# Tuning a nanobody against tryptophan synthase alpha chain

The target is the tryptophan synthase alpha chain from Methanosarcina barkeri: MERQKISEKFSELREKKEGALICYVMAGDPSAEKTGEIVKALVNGGADIIELGFPFSDPVADGPTIQVAGQRSLAAGMDTQRYFELIKNLDVGIPLVCMTYYNPVFRYGVEKFVEKAADAGISGLIVPDIPVEEAADLKNSCEKHGLDLIFLIAPTTTEGRVQKILERGSGFLYLVSRLGVTGAREDVSSSTRELLSRVETGLPKAVGFGISTGEQAAEVRDAGADAVIVGSAFVKIIDEGKDVNERLEALAKELKSGIKRAS

The starting nanobody, numbered sequentially rather than by an antibody scheme: QVQLQESGGGLVQAGGSLRLSCAASGSSIRGYDVDWDRQAPGKQRELVATISSEGNTYYADSVKGRFTISRDNAKNTVYLQMNSLKPEDTAVYYCNAKDIRRAALGEEYWGQGTQVTVSS

Here is the predicted structure of the unmutated complex.
């Protein structure tokens, strides 16, 4: 099944003057069958892009919510082959993004991993632990197979590294910024607003880290973001295991309502 | 899992200085980006300073030129040197650790905080 490309999704939304909702969940948490239902609930709630985490058991790397999600997925039998089979069989047309660490990609073989991801209908990769300076082989494989390679930018990212990311990245830019406050709503968005204005690019800017409400999504949209990325809030609903699909859909609707308004 | 403990807070007169420490245990802080946040009574928590795993820094406008964040990976500790303190700096100061490259989804570890009180 041919899925929409990331650029096509953002072009569609730009015509509607809407921001995008990007939802993260761990593939195979709590099971492969449940992941299909979860993705469908998020799409029904208004998700424009789904990030599907690849489970990895390095406890130093993940925070508690995502670590437990990965452990549940591995315990349910998730591996690289089953990951691609799960994604290939998802009945959704919006872009899917694989979020994985580099070691599983390297162990599988970079070219083989990217080829299998493309065959499964993945539109892009996020490999947050490979620096842009060392990503040439991964980028070349992604270009060869029509996948976007998405890089992270944070307030501490140097100007030189930002320029390399702008040259080598595609799909969207992942801006990681805190929703810090100094007692006022404007202060909540000041570090995010600074990061958004500092990065000049034609790529869509997606803001992640700590977003869990429609109000926060709206503030990020007002600051000039093209998308919001939400992860742990959804993963927590799945972990709790009560009324999961209804709660996922409701939270996605709340978040999409916040991000979709005209900027 | 990394655990964080702040220390070095206290009462100081305006114009004075304090040095806060964020000591990590359970795991190395080496791979983490570390923030200092503060929360004044009745206010929401605000970002004060960030230091990346590579040593690059960011400061909120309200503290630029007065505060310096630094890290010592060998001692598994991050510091906040606070100079020219003002009554407006009175808050509980928290450190926060995250692997930005792996925790882009909002995963983070917090310390329990240390009180800083600046008298006029």
């Amino acid at each position: 099944m041919e899925r929409q490309k990331i650029s096509e999704k953002f072009s569609e939304l730009r015509e509607k003057k809407e921001g995008a909702l990007i939802c993260y969940v761990m593939a195979g948490d709590p099971s492969a069958e449940k992941t299909g239902e979860i993705v469908k609930a998020l799409v029904n709630g208004g998700a424009d892009i789904i990030e599907l985490g690849f489970p990895f058991s390095d406890p130093v790397a993940d925070g508690p919510t995502i670590q437990v999600a990965g452990q549940r997925s591995l315990a349910a039998g998730m591996d690289t082959q089953r990951y691609f089979e799960l994604i290939k069989n998802l009945d959704v047309g919006i872009p899917l993004v694989c979020m994985t660490y580099y070691n599983p990609v390297f162990r599988y073989g970079v070219e083989k991993f990217v080829e299998k991801a493309a065959d499964a209908g993945i539109s892009g990769l996020i490999v947050p632990d490979i620096p842009v300076e060392e990503a040439a082989d991964l980028k070349n494989s992604c270009e060869k197979h029509g996948l976007d390679l998405i890089f992270l930018i944070a307030p501490t990212t140097t100007e030189g590294r930002v320029q390399k990311i702008l040259e080598r990245g595609s799909g969207f830019l992942y801006l990681v910024s805190r929703l810090g406050v100094t007692g006022a709503r404007e202060d909540v968005s000041s570090s995010t607003r600074e990061l958004l204005s500092r990065v000049e690019t034609g790529l869509p800017k997606a803001v992640g880290f700590g977003i869990s409400t429609g109000e926060q999504a709206a503030e990020v949209r007002d600051a000039g973001a093209d998308a919001v990325i939400v992860g742990s809030a959804f993963v927590k609903i799945i972990d709790e295991g009560k009324d999961v699909n209804e709660r996922l859909e409701a939270l996605a609707k709340e978040l999409k309502s916040g991000i979709k308004r005209a900027s | 899992q990394v655990q964080l403990q702040e220390s070095g807070g206290g009462l100081v007169q305006a114009g004075g200085s304090l040095r806060l420490s964020c000591a990590a245990s359970g795991s190395s802080i080496r791979g983490y980006d570390v923030d200092w946040d503060r929360q004044a009574p009745g206010k929401q928590r605000e970002l004060v300073a960030t230091i990346s795993s590579e040593g690059n820094t960011y400061y909120a406008d309200s503290v630029k030129g007065r505060f310096t964040i630094s890290r010592d990976n060998a001692k598994n500790t991050v510091y906040l040197q606070m100079n020219s303190l003002k009554p407006e700096d009175t808050a509980v100061y928290y450190c926060n650790a995250k692997d930005i490259r792996r925790a882009a989804l909002g995963e983070e570890y917090w310390g329990q905080g240390t009180q800083v009180t600046v008298s006029s």

However plausible they look, all the structures and binding effects here are computed, not measured.

Step 1. The predicted binding verdict on D35->N, Y58->F and R101->S in the binder: much worse than the start. Originally, D35 in CDR1 forms a salt bridge with target R178, Y58 in CDR2 rests against target P155, T156 and E194, and R101 in CDR3 lies on target P128 and D129. The variant has no reliable pose. Losing the charge opposite R178 could be costly, but the three swaps cannot be separated.

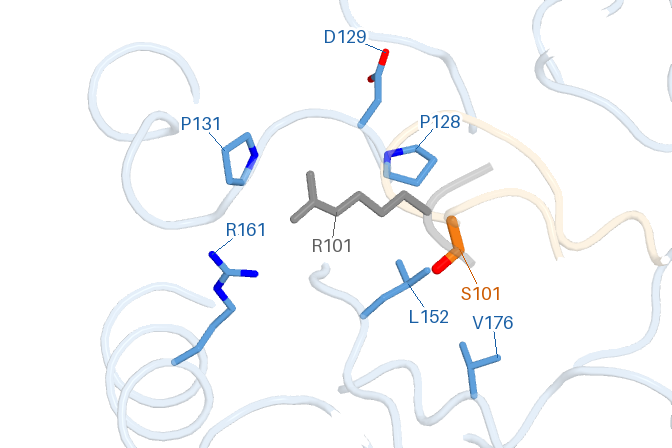
R101->S laid onto the earlier pose near target P128 and D129, with the old side chain gray, the new one orange and target residues blue. Only one of the repeated predictions is pictured each time, with dashes for its possible hydrogen bonds; the text counts only contacts that most of the models share.

Step 2. N96->D, R102->Y and A103->M, all in CDR3, seem to cut predicted affinity sharply. In the starting design, N96 only grazes target R178 and A103 grazes target F209, while R102 sits against target A61 and Y101, hydrogen bonding to the latter through its backbone. An acid near R178 sounds attractive, but the modelled placement becomes too uncertain to show what any new side chain does.

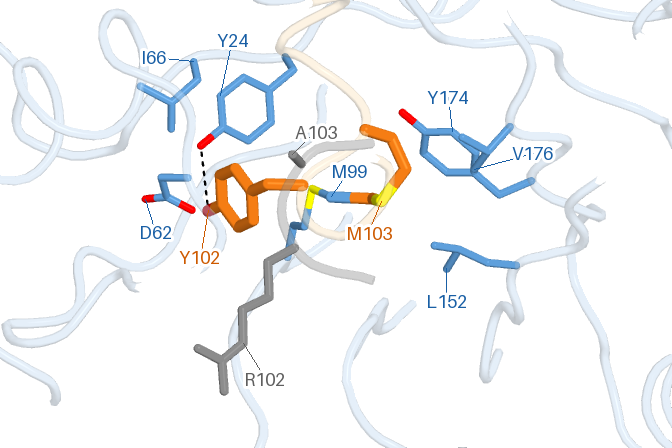
R102->Y and A103->M, with target D62, I66, M99 and Y174.

Step 3. With I100->P alone, the binder is predicted to be looser than the best design so far, still the start. I100 in CDR3 makes a hydrophobic contact with target V176, and no dependable pose survives its replacement. Proline has less reach and constrains the backbone, so it may disturb both that contact and the loop's shape.

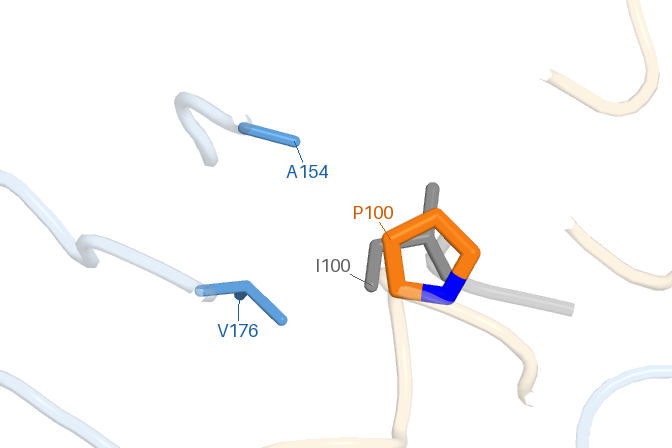
I100->P beside target A154 and V176.

Step 4. For Y32->V, D99->M and R102->W, the computed verdict is weaker binding. Y32 in CDR1 has no consistent partner at this stage, D99 in CDR3 just brushes target A61, and R102 lies against target A61 and Y101. The variant does not settle convincingly on the target. Tryptophan may be awkward where flexible arginine fits, though the other swaps could matter as much.

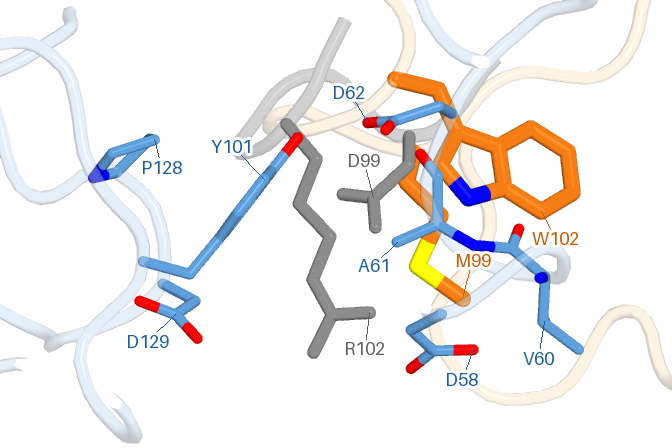
R102->W and D99->M laid onto the earlier pose, near target A61, D62 and Y101.

Step 5. R101->Y, R102->F and A104->L appear to weaken predicted affinity severely. They alter the CDR3 stretch that touches target P128, D129, A61 and Y101, and that meets target Y174 through both packing and a backbone hydrogen bond from A104. No trustworthy pose emerges, so the loss belongs to the combination and says little about each residue.

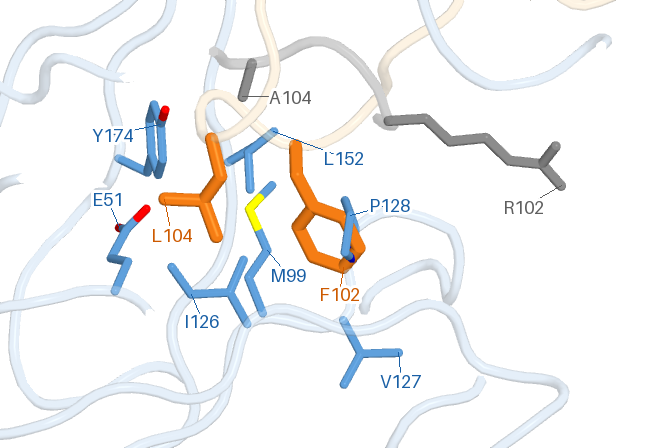
A104->L and R102->F laid onto the earlier pose, near target M99, P128 and Y174.

Step 6. The variant with R101->V, A103->V and A104->F is expected to bind far more loosely than the start. R101 gives up the long side chain that reaches target P128 and D129, while the alanines near target F209 and Y174 both grow. Crowding at the loop tip is a reasonable guess, but there is no firm pose to check it against.

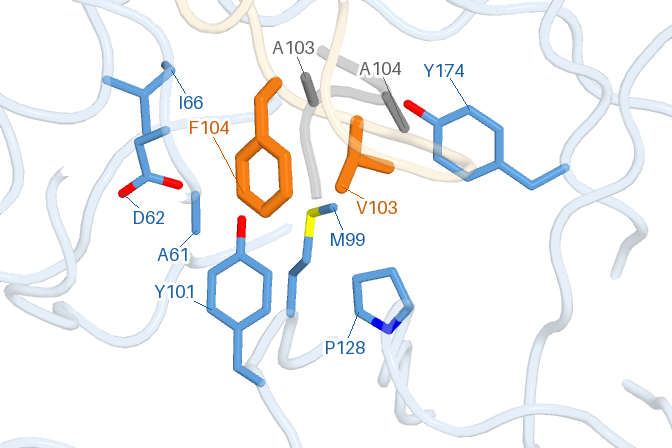
A104->F and A103->V laid onto the earlier pose, near target M99, Y101 and Y174.

Step 7. On A104->L by itself, the prediction is worse binding. The leucine still touches target Y174 and reaches target M99 too, but the backbone hydrogen bond to Y174 disappears. A larger side chain probably nudges the backbone out of position, which would also fit the losses in steps 5 and 6.

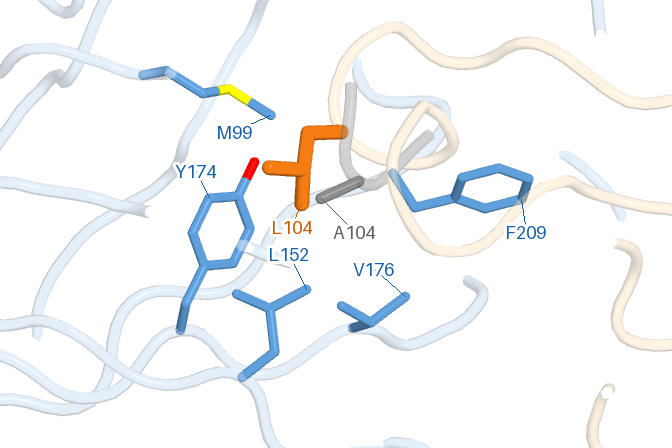
A104->L among target M99, L152, Y174 and V176.

Step 8. L105->E seems to take a heavy toll on predicted affinity. This CDR3 leucine nestles among target Y24, I66, M99 and G231, with its backbone hydrogen bonded to target S232. With glutamate, the binder has no clear placement. Burying a charge in such a largely nonpolar pocket likely costs water contacts that the target cannot replace.

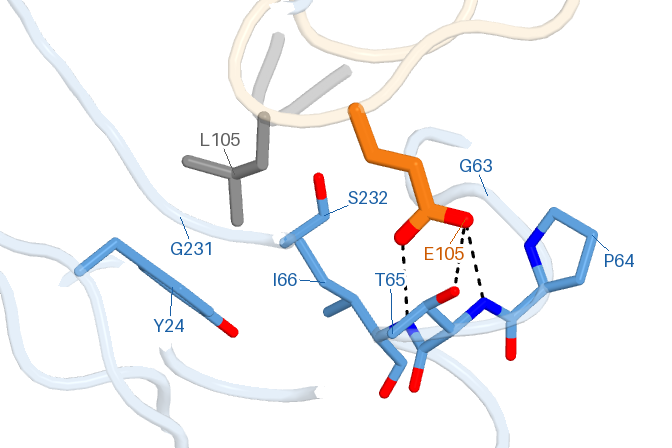
L105->E with target Y24, I66, G231 and S232.

Step 9. With T50->P, A104->V and E107->N, modelled binding is much looser than at the start. T50 in CDR2 leans on target T156, and E107 in CDR3 hydrogen bonds to the side chain of target T65 and the backbone of T65 and I66. The new pose is unreliable. Proline in a strand, more bulk at 104 and a lost charge are all possible causes.

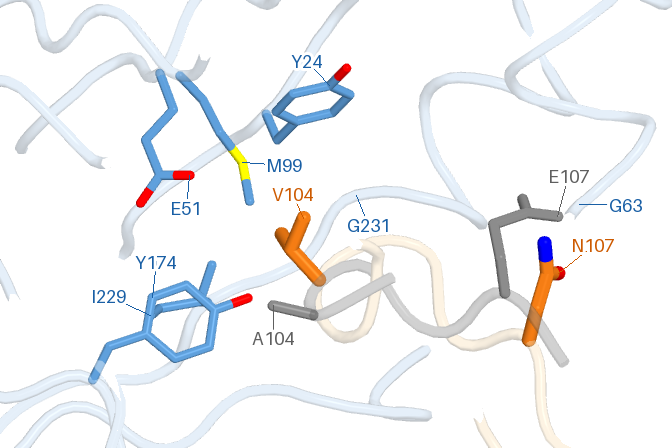
A104->V and E107->N, with target G63, M99 and Y174.

Step 10. The predicted verdict on K98->Y, R101->Y and E107->D in CDR3: improved, making this the best design so far. K98 held a positive charge close to target R178, whereas Y98 packs against that arginine. Binder Y101 reaches a hydrophobic patch of target M99, I126, P128, L152 and Y174. D107 keeps the hydrogen bonds to target T65 and I66 and adds one to the backbone of target G63, at the start of a helix, where exposed amides welcome an acid. The pose also shifts: binder Y32 meets target A61 and D62, and binder N96 hydrogen bonds to target R178, which framework residues D37 and W110 release. Any of the swaps could contribute, and all three carry forward.

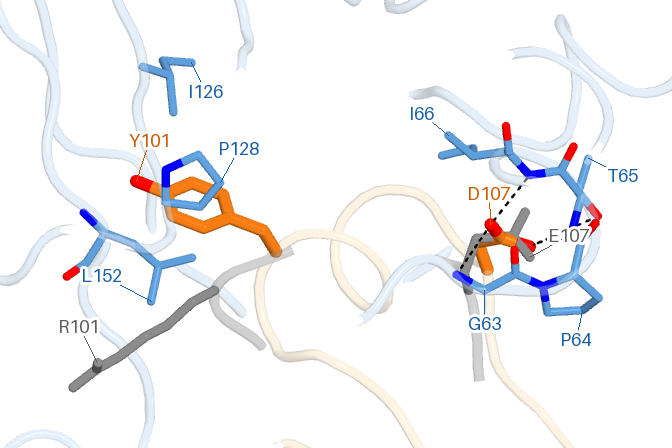
E107->D and R101->Y, with target G63, T65, I66, I126, P128 and L152.

Step 11. D33->I, Y58->L and N96->Q seem to diminish predicted affinity greatly relative to step 10. Position 33 in CDR1 has no lasting contact either way, and L58 touches target P155 and T156 just as tyrosine did. Q96, however, loses the hydrogen bond to target R178. Binder Y32 also lets go of target A61 and D62, and binder Q1 of target Q67, suggesting a disturbance beyond the swapped sites.

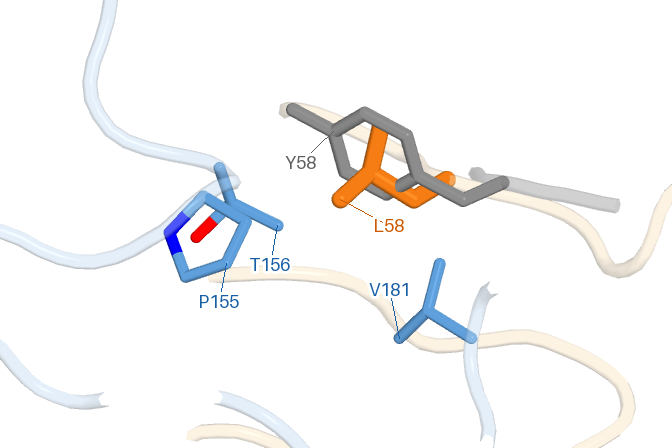
Y58->L beside target P155, T156 and V181.

Step 12. Y101->T, R102->Y and L105->R give a binder predicted to be far looser than the best design so far. Threonine is too short to cover the hydrophobic patch as binder Y101 does, tyrosine cannot keep R102's salt bridge with target D62, and arginine brings a charge to the site by target Y24 and I66. Without a credible pose these remain suspicions, although the last echoes step 8.

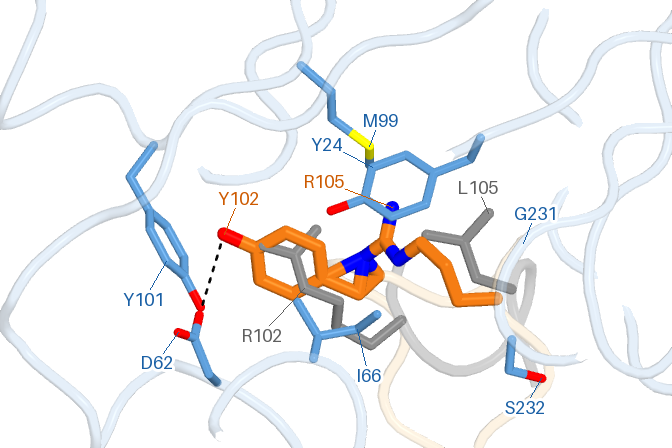
L105->R and R102->Y, with target Y24, D62, I66 and G231.

Step 13. For N96->E, the computed verdict is worse binding than step 10. The hydrogen bond to target R178 becomes a salt bridge, while binder Y109 loses its hydrogen bond to target Q67. These contacts do not fully explain the drop. Since aspartate and glutamine also appeared in losing variants, this spot may prefer a side chain that is both short and neutral.

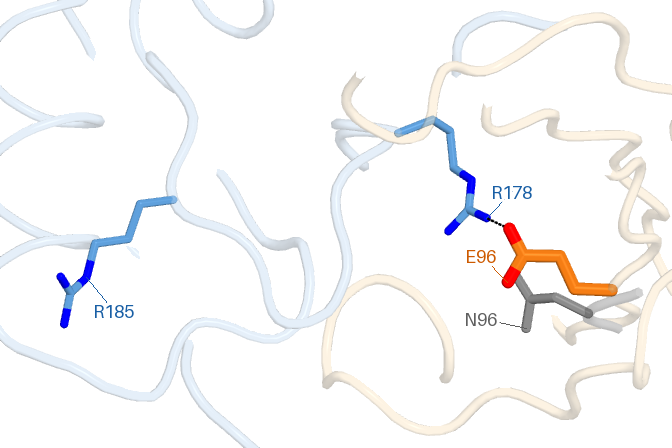
N96->E near target R178 and R185.

Step 14. R102->M seems to enhance predicted affinity, and it joins the best design so far. Methionine stays against target D62 and I66 but gives up the salt bridge to D62 and the contact with target M99. The contacts alone do not account for the gain. Perhaps a flexible, neutral chain is cheaper to bury here than arginine, and easier to fit than the aromatic rings tried earlier.

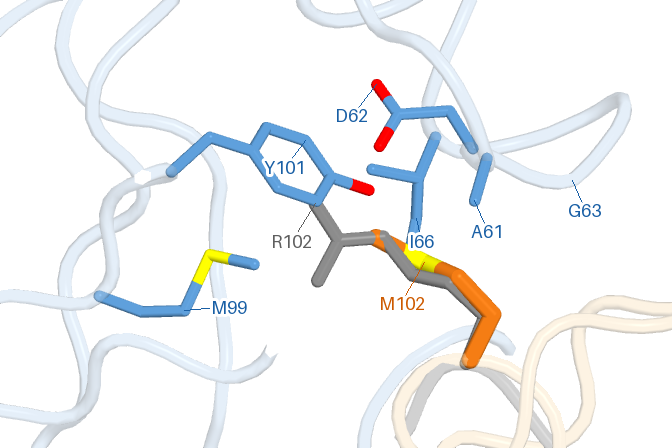
R102->M with target D62, I66 and M99.

Step 15. With G31->D, D99->S and Y109->W, the binder is predicted to be tighter than in step 14, and all three are kept. D31 in CDR1 touches target V60, where glycine had no steady partner. S99 stays against target A61 and adds a hydrogen bond to its backbone. W109 still lies on target G63 and P64, trading a hydrogen bond with target Q67 for one with the backbone of target D62. Elsewhere, binder E54 pairs with target R161, I100 reaches target L152 and binder Y101 reaches target Y24, while binder Q1 loses contacts around target P64 and Q67. A closer fit to the target's V60 to G63 loop may explain the gain, though no swap is tested alone.

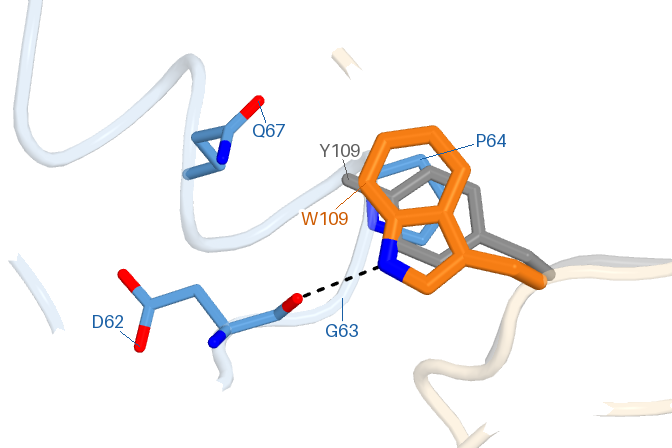
Y109->W with target D62, G63, P64 and Q67.

The best design overall combines steps 10, 14 and 15. It has a confidently modelled interface and is predicted to bind far better than the start: QVQLQESGGGLVQAGGSLRLSCAASGSSIRDYDVDWDRQAPGKQRELVATISSEGNTYYADSVKGRFTISRDNAKNTVYLQMNSLKPEDTAVYYCNAYSIYMAALGDEWWGQGTQVTVSS

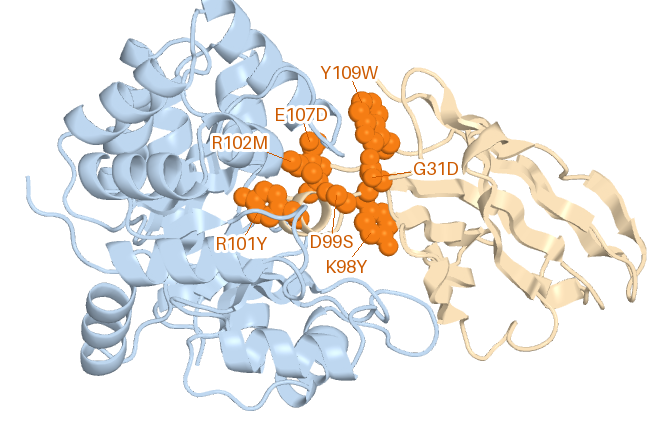
The whole final complex, with the target pale blue, the binder pale orange and side chains that differ from the start as orange spheres.

So what does this target want? The predictions favor a CDR3 that fills its hydrophobic surfaces. That means isoleucine at binder 100 against target L152, A154 and V176, tyrosine at 101 among target Y24, M99, I126 and Y174 with a hydrogen bond to target E51, methionine at 102 against target I66, and leucine at 105 by target Y24 and I66. A small alanine at 104 lets the backbone hydrogen bond to target F209 and G210.

Around that core, the predictions favor well-placed polar groups. Binder D107 caps the helix at target T65 and I66, while Y32, S99 and W109 bond to the backbone of target A61 and D62. Target R178 takes salt bridges from binder D35 and E108 and hydrogen bonds from N96 and Y98.

On the evidence of single swaps, the things to avoid are proline at 100, extra bulk at 104, a charge at 105 and glutamate at 96. Aromatic rings at 102 also look unpromising, though they only appear alongside other swaps. An extra salt bridge is no guarantee here: adding one at 96 lowers predicted affinity, and giving one up at 102 raises it.